Q: How does a nanobody grip a greasy pocket whose rim carries lysines and exposed backbone groups? That is the problem posed by Ts-K49b, a basic phospholipase A2 homolog from Trimeresurus stejnegeri.

The target is: GVIELTKMFVQEMGKNALTSYSLYGCNCGPGGRRKPMDATDSCCHVHKCCYKKLTDCDPIKDRYSYSWVNKAIVCGEDNPCLKEMCECDKAVAIRFRENLDTYDKKKKINLKLFCKKTSEQC

The starting nanobody is: EVQLVESGGGLVQPGGSLTLSCAASGFDMKYFAMAWYRQAPGKKRELVAAIDLAGEADYMDSVKGRFTISRDNAKNSVYLQMNSLRAEDTAVYYCARFFFFELGEPSWGQGTLVTVSS

A: It has to fit the nonpolar surface without stranding polar groups away from water. Every structure and outcome here comes from prediction, with no binding measured. Numbering runs sequentially along each chain, not by an antibody scheme. Mutations are always in the binder, and each variant is built on and compared with the best design so far, the reference.

Q: After A33->D/A54->L/L103->P, how well does the nanobody bind?

A: Probably slightly better, and this becomes the reference. In CDR1, D33 exchanges contact with target L23 for a hydrogen bond to S22. In CDR2, the longer L54 reaches target K15 and L18 as well as T19. In CDR3, P103 touches target Y51 instead of K48 and K52. Any of the three could be responsible.

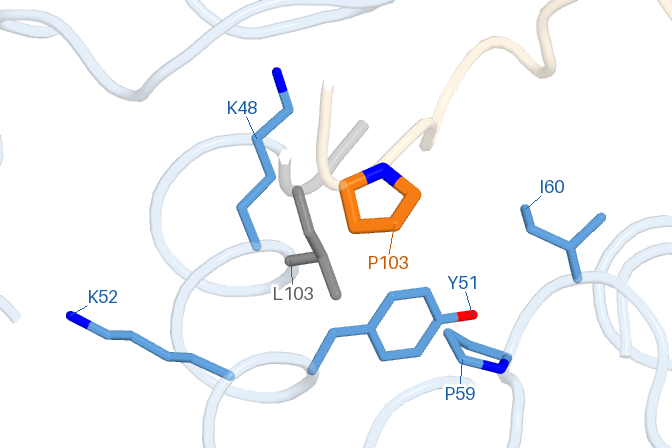
L103->P near target K48, Y51 and K52, with the old side chain gray, the new one orange and target residues blue. Dashes in these pictures mark polar contacts in a single prediction; a bond that most other predictions lack is treated as absent in the text.

Q: Does the D52->H/F101->Y variant gain or lose affinity?

A: Neither; predicted affinity is conserved, and the reference stays. H52 in CDR2 still touches target T19. In CDR3, Y101 leaves target F9, C44, V92 and F96 for V2, Y51 and I60, perhaps because its hydroxyl is easier to accommodate near the pocket's mouth.

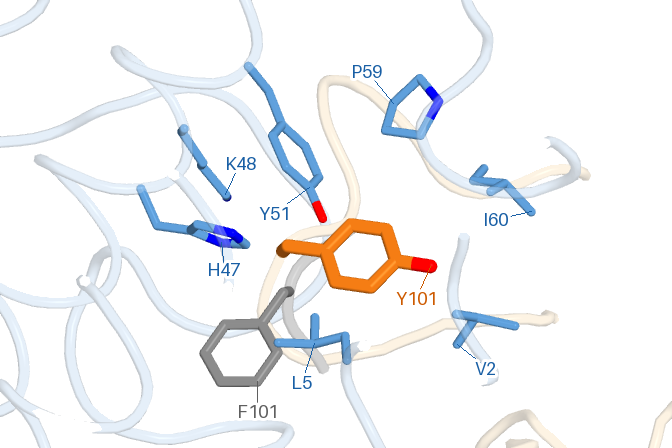
F101->Y among target V2, L5, H47, Y51 and I60.

Q: Would it bind better or worse after Y31->E/E56->Y/P106->V?

A: Far worse, by prediction. In the reference, Y31 in CDR1 touches target I3, P106 in CDR3 touches target P30, and E56 in CDR2 bonds to target T19 and pairs with K108. The variant cannot be placed reliably, so losing these interactions is only a possible explanation.

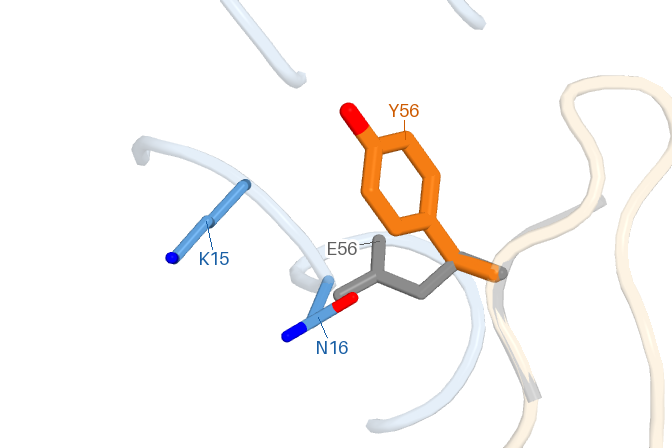
E56->Y near target K15 and N16, with the old binder laid onto the new pose.

Q: Is F32->I/L54->F/F99->L harmful or helpful to the complex?

A: Very harmful in the model, again with no trustworthy placement. Beforehand, F32 in CDR1 covers target V2 and I60, L54 lies along target K15, L18 and T19, and F99 in CDR3 meets target V2 and L5. All three stay hydrophobic, which suggests that shape matters, but none can be singled out.

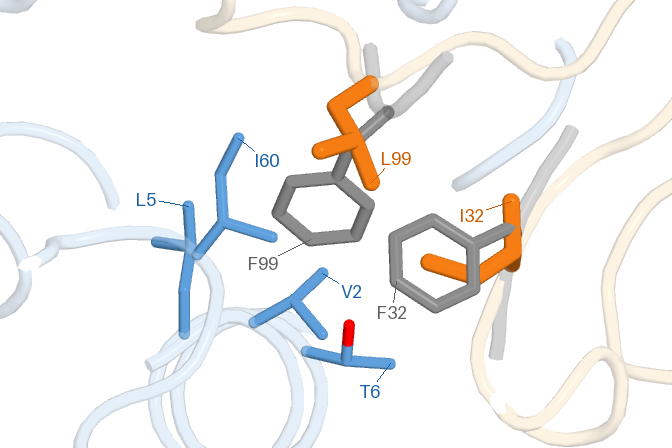
F99->L and F32->I beside target V2, L5, T6 and I60.

Q: How well does it bind after F100->I, in CDR3?

A: Probably better, and I100 is carried forward. It keeps the backbone hydrogen bond to target G29 and contact with Y21, while trading F9, L18 and S22 for C44 and F96. Binder E102 gains a backbone bond to target G31. The smaller side chain may let the loop settle more snugly.

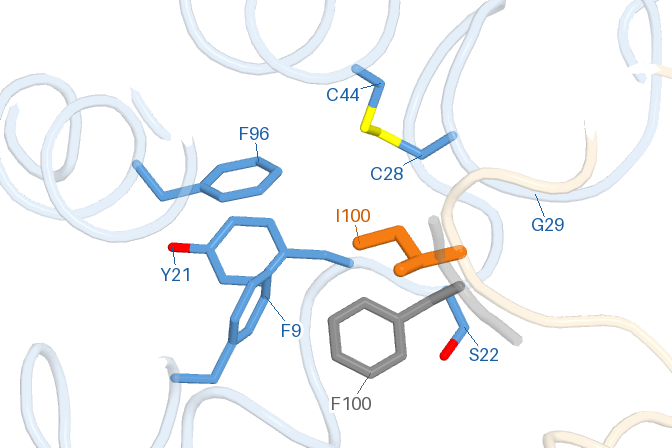
F100->I among target F9, Y21, G29, C44 and F96.

Q: Does E102->T, also in CDR3, gain or lose affinity against that reference?

A: It loses predicted affinity and is set aside. Threonine keeps the contact with target P30 and the backbone bonds to G31 and K48. Binder F99 slips off target V2, but the contacts do not clearly explain the loss.

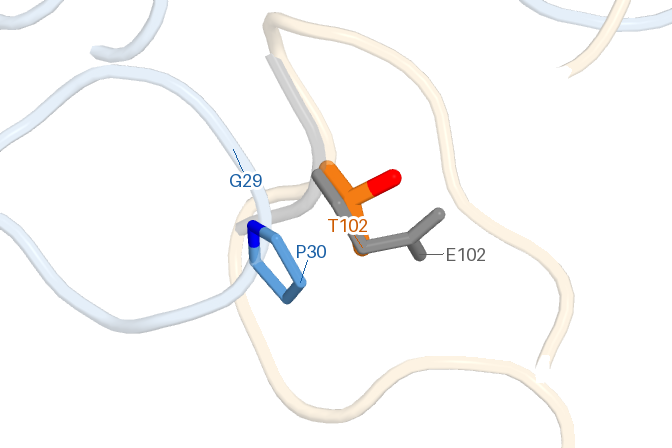
E102->T beside target G29 and P30.

Q: Would binding be better or worse after D58->H/E102->T?

A: Neither; it is expected to be similar, so the reference stands. H58 in CDR2 gives up the salt bridge to target K108 but still touches I109, and T102 loses the bond to target G31. Since E102->T alone is unfavorable here, histidine appears to compensate.

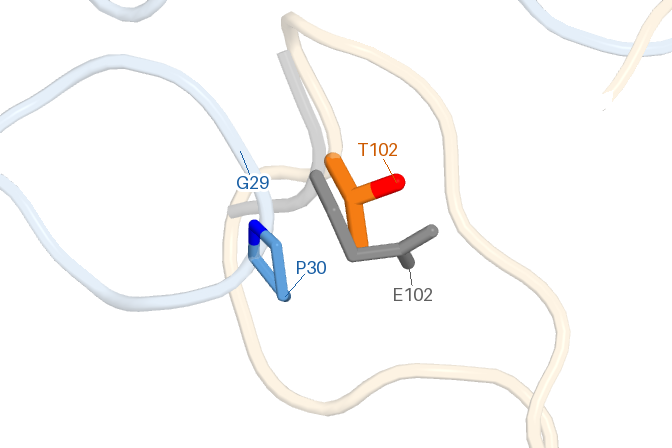
E102->T, made together with D58->H, near target G29 and P30.

Q: Is L53->P/D58->H harmful or helpful?

A: Helpful, as modelled, and both CDR2 mutations enter the reference. P53 only grazes target L18, where leucine rested, and H58 keeps target I109 without the K108 salt bridge. Backbone bonds to target G31 and G32 also disappear, so the contacts hardly explain the gain. Proline might stiffen the loop in a useful shape.

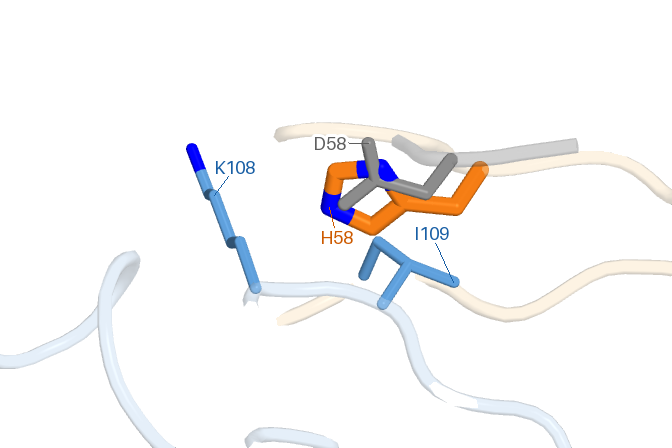
D58->H beside target K108 and I109.

Q: After Y31->M, how well does it bind?

A: Probably less well. Tyrosine spans target V2, I3 and T6 on the first helix, whereas methionine misses T6. Binder I100 and F101 also lose target F9. A broad, rigid ring may cover this helix better than a flexible chain.

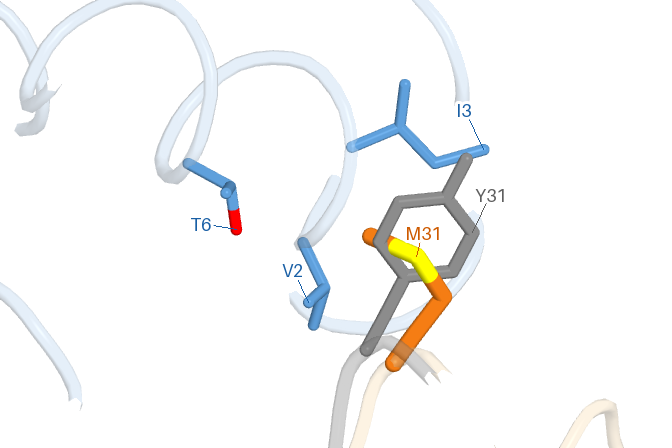
Y31->M against target V2, I3 and T6.

Q: Does F98->R, in CDR3, gain or lose affinity?

A: Neither, by prediction, and F98 stays. The ring lies against target S22, L23 and P30. Arginine keeps P30 and hydrogen-bonds to the S22 backbone, which may make up for the lost nonpolar contact.

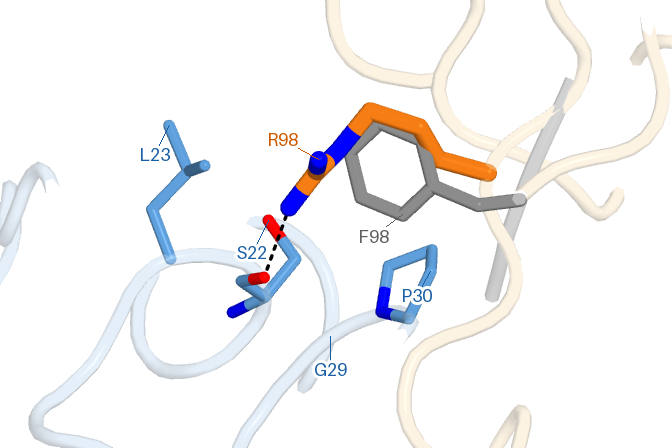
F98->R beside target S22, L23 and P30.

Q: Would it bind better or worse after F98->M?

A: Modelled binding is similar, leaving the reference unchanged. Methionine holds target L23 and P30 but lets go of S22. With arginine also tolerated, this position seems not to need an aromatic ring.

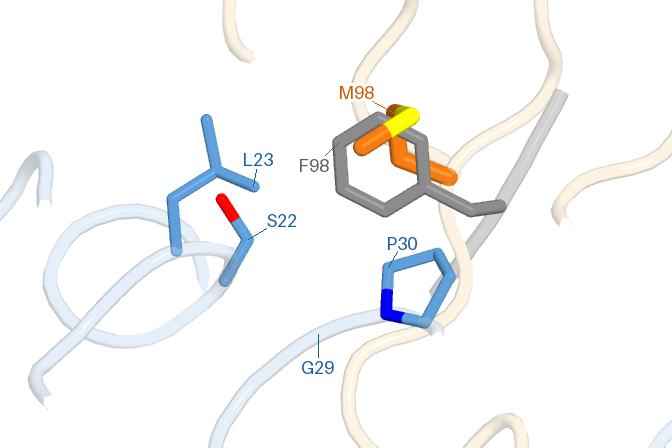
F98->M beside target S22, L23 and P30.

Q: Is F99->S harmful or helpful?

A: It is predicted to be very harmful. Phenylalanine bridges target V2, L5, Y51 and I60, and serine reaches only V2. Binder I100 also loses target C44 and F96. A small polar group probably leaves this hydrophobic patch uncovered and the neighboring residue unsupported.

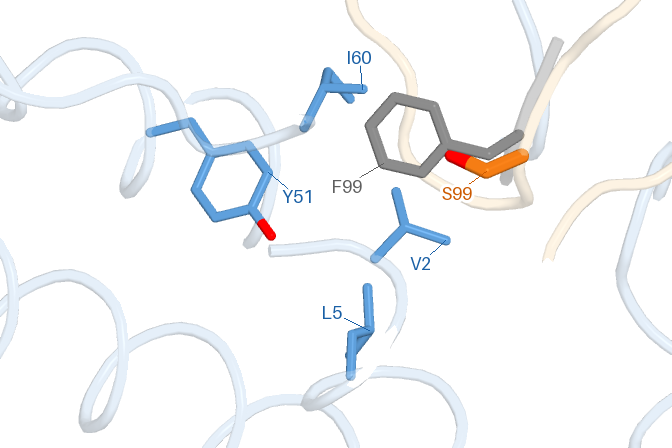
F99->S among target V2, L5, Y51 and I60.

Q: How well does it bind after F101->Q?

A: Probably about as well as before, so F101 remains. Glutamine loses target L5, F9, V92 and F96, keeps C44, H47 and Y51, and adds a hydrogen bond to H47. Satisfying that polar group within the pocket may offset the lost packing.

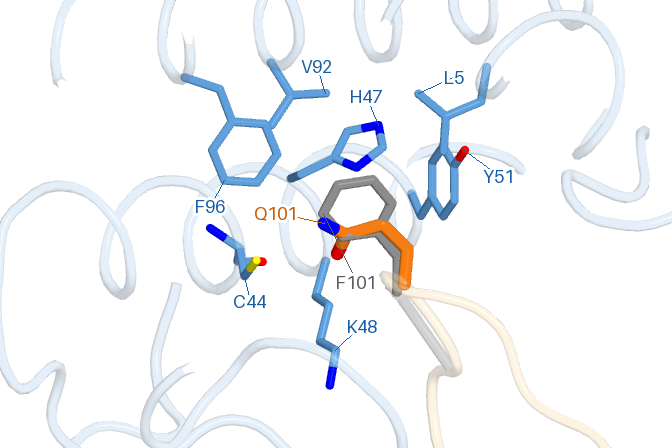
F101->Q among target L5, C44, H47, Y51 and F96.

Q: Does the reversion P103->L gain or lose affinity?

A: It loses computed affinity. Proline only brushes target G31 and G32, while leucine rests on K48 and Y51. However, binder I100 shifts from target F9 and F96 toward L18 and C28. Proline's value may lie in shaping CDR3 more than in its own contacts.

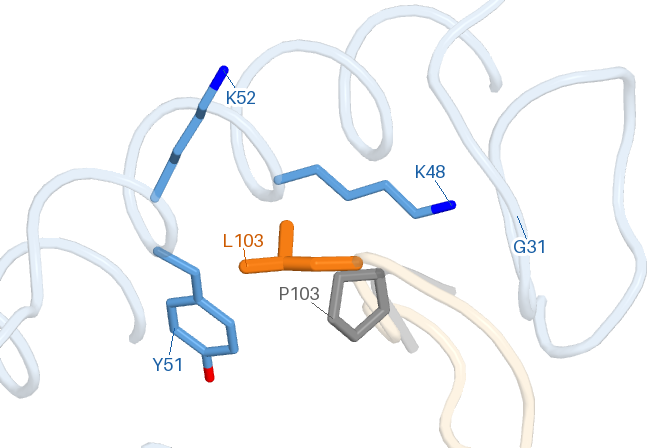
P103->L near target G31, K48 and Y51.

Q: Would binding be better or worse after I100->L?

A: Neither, the model suggests, and I100 is kept. Leucine preserves the G29 backbone bond and contacts with target F9, Y21, C44 and F96, swapping S22 for C28. Either aliphatic shape appears to fit.

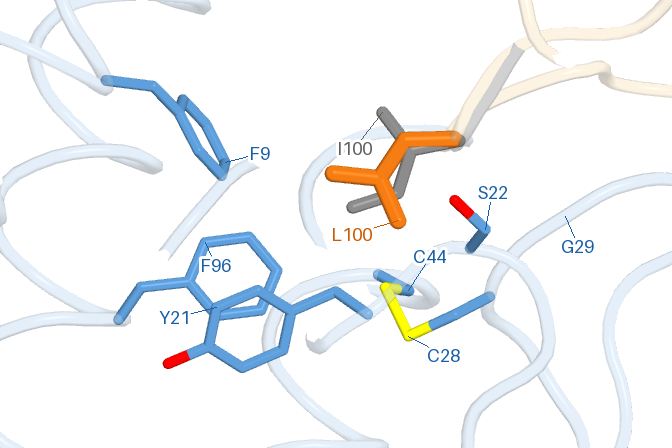
I100->L among target F9, Y21, C28, C44 and F96.

Q: Is F32->Y/A50->Y/E56->W harmful or helpful?

A: Harmful, by prediction. Y50 in CDR2 reaches much further than alanine, touching target S22, L23 and I109 and bonding to S20. But Y32 loses target V2, and W56 trades the bond to target T19 and salt bridge to K108 for contact with L18. Those losses may outweigh the additions, though the effects cannot be separated.

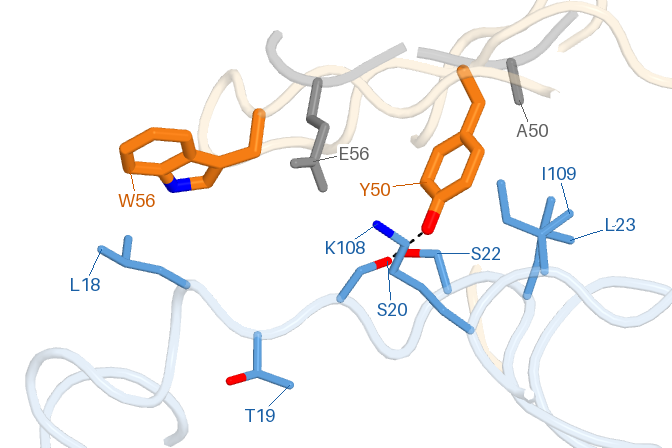
A50->Y and E56->W near target L18, T19, S20, L23 and K108.

Q: After F32->W/I100->F, how well does it bind?

A: Probably far less well. W32 still touches target V2 and I60, but F100 lacks isoleucine's contacts with target C44 and F96. Binder F99 loses target Y51, and binder E56 loses its salt bridge. This fits the earlier preference for isoleucine, although tryptophan's bulk may contribute.

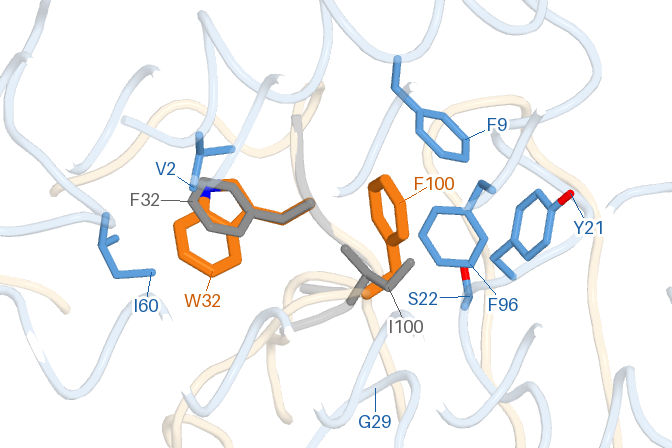
I100->F and F32->W among target V2, F9, Y21, I60 and F96.

Q: Does E102->T gain or lose affinity now that the reference carries P53 and H58?

A: It gains slightly in predicted affinity and is adopted. T102 keeps the contact with target P30 and the backbone bond to K48, and restores the bond to G31. The earlier reference already had that bond, which may be why the same mutation offers no benefit there.

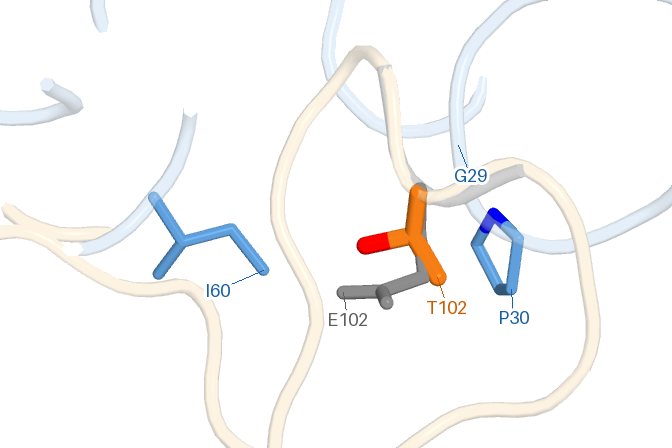
E102->T near target G29, P30 and I60.

Q: Would it bind better or worse after L54->W?

A: Worse, according to the model. Tryptophan keeps target T19 and reaches T6 but abandons K15 and L18. Binder Y31 meanwhile loses target T6, so the large ring may be intruding on another residue's patch.

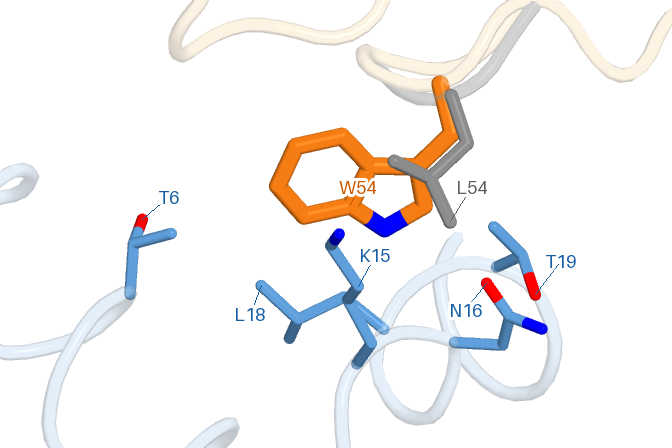
L54->W near target T6, K15, L18 and T19.

Q: Which design is best overall?

A: The one carrying A33->D/L53->P/A54->L/D58->H/F100->I/E102->T/L103->P. It is predicted to bind far better than the start, and its interface is modelled with confidence.

Its sequence is: EVQLVESGGGLVQPGGSLTLSCAASGFDMKYFDMAWYRQAPGKKRELVAAIDPLGEAHYMDSVKGRFTISRDNAKNSVYLQMNSLRAEDTAVYYCARFFIFTPGEPSWGQGTLVTVSS

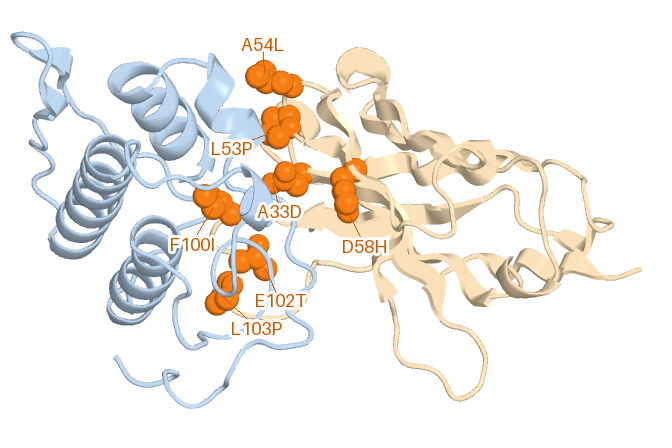
The whole final complex, with the target pale blue, the binder pale orange and side chains that differ from the start as orange spheres.

Q: What does this target want from a binder?

A: The predictions favor a CDR3 that fills the hydrophobic pocket while hydrogen-bonding to the backbone of target G29, G31 and G32. That means phenylalanine at binder position 99, isoleucine or leucine at 100, and proline at 103. Position 101 accepts an aromatic ring or a glutamine that bonds to target H47, and 98 accepts phenylalanine, methionine or arginine. Threonine's small advantage at 102 depends on the surrounding sequence.

Around the rim, they favor binder Y31 on the target's first helix and binder L54 against target K15, L18 and T19. The best design also has F32 on target V2 and I60, D33 bonded to target S22, E56 paired with target K108, and P53 with H58, though none of these five is changed on its own. They disfavor a small polar residue at 99, phenylalanine at 100, leucine at 103, methionine at 31 and tryptophan at 54. Even at this greasy site, fit appears to count for more than hydrophobic bulk.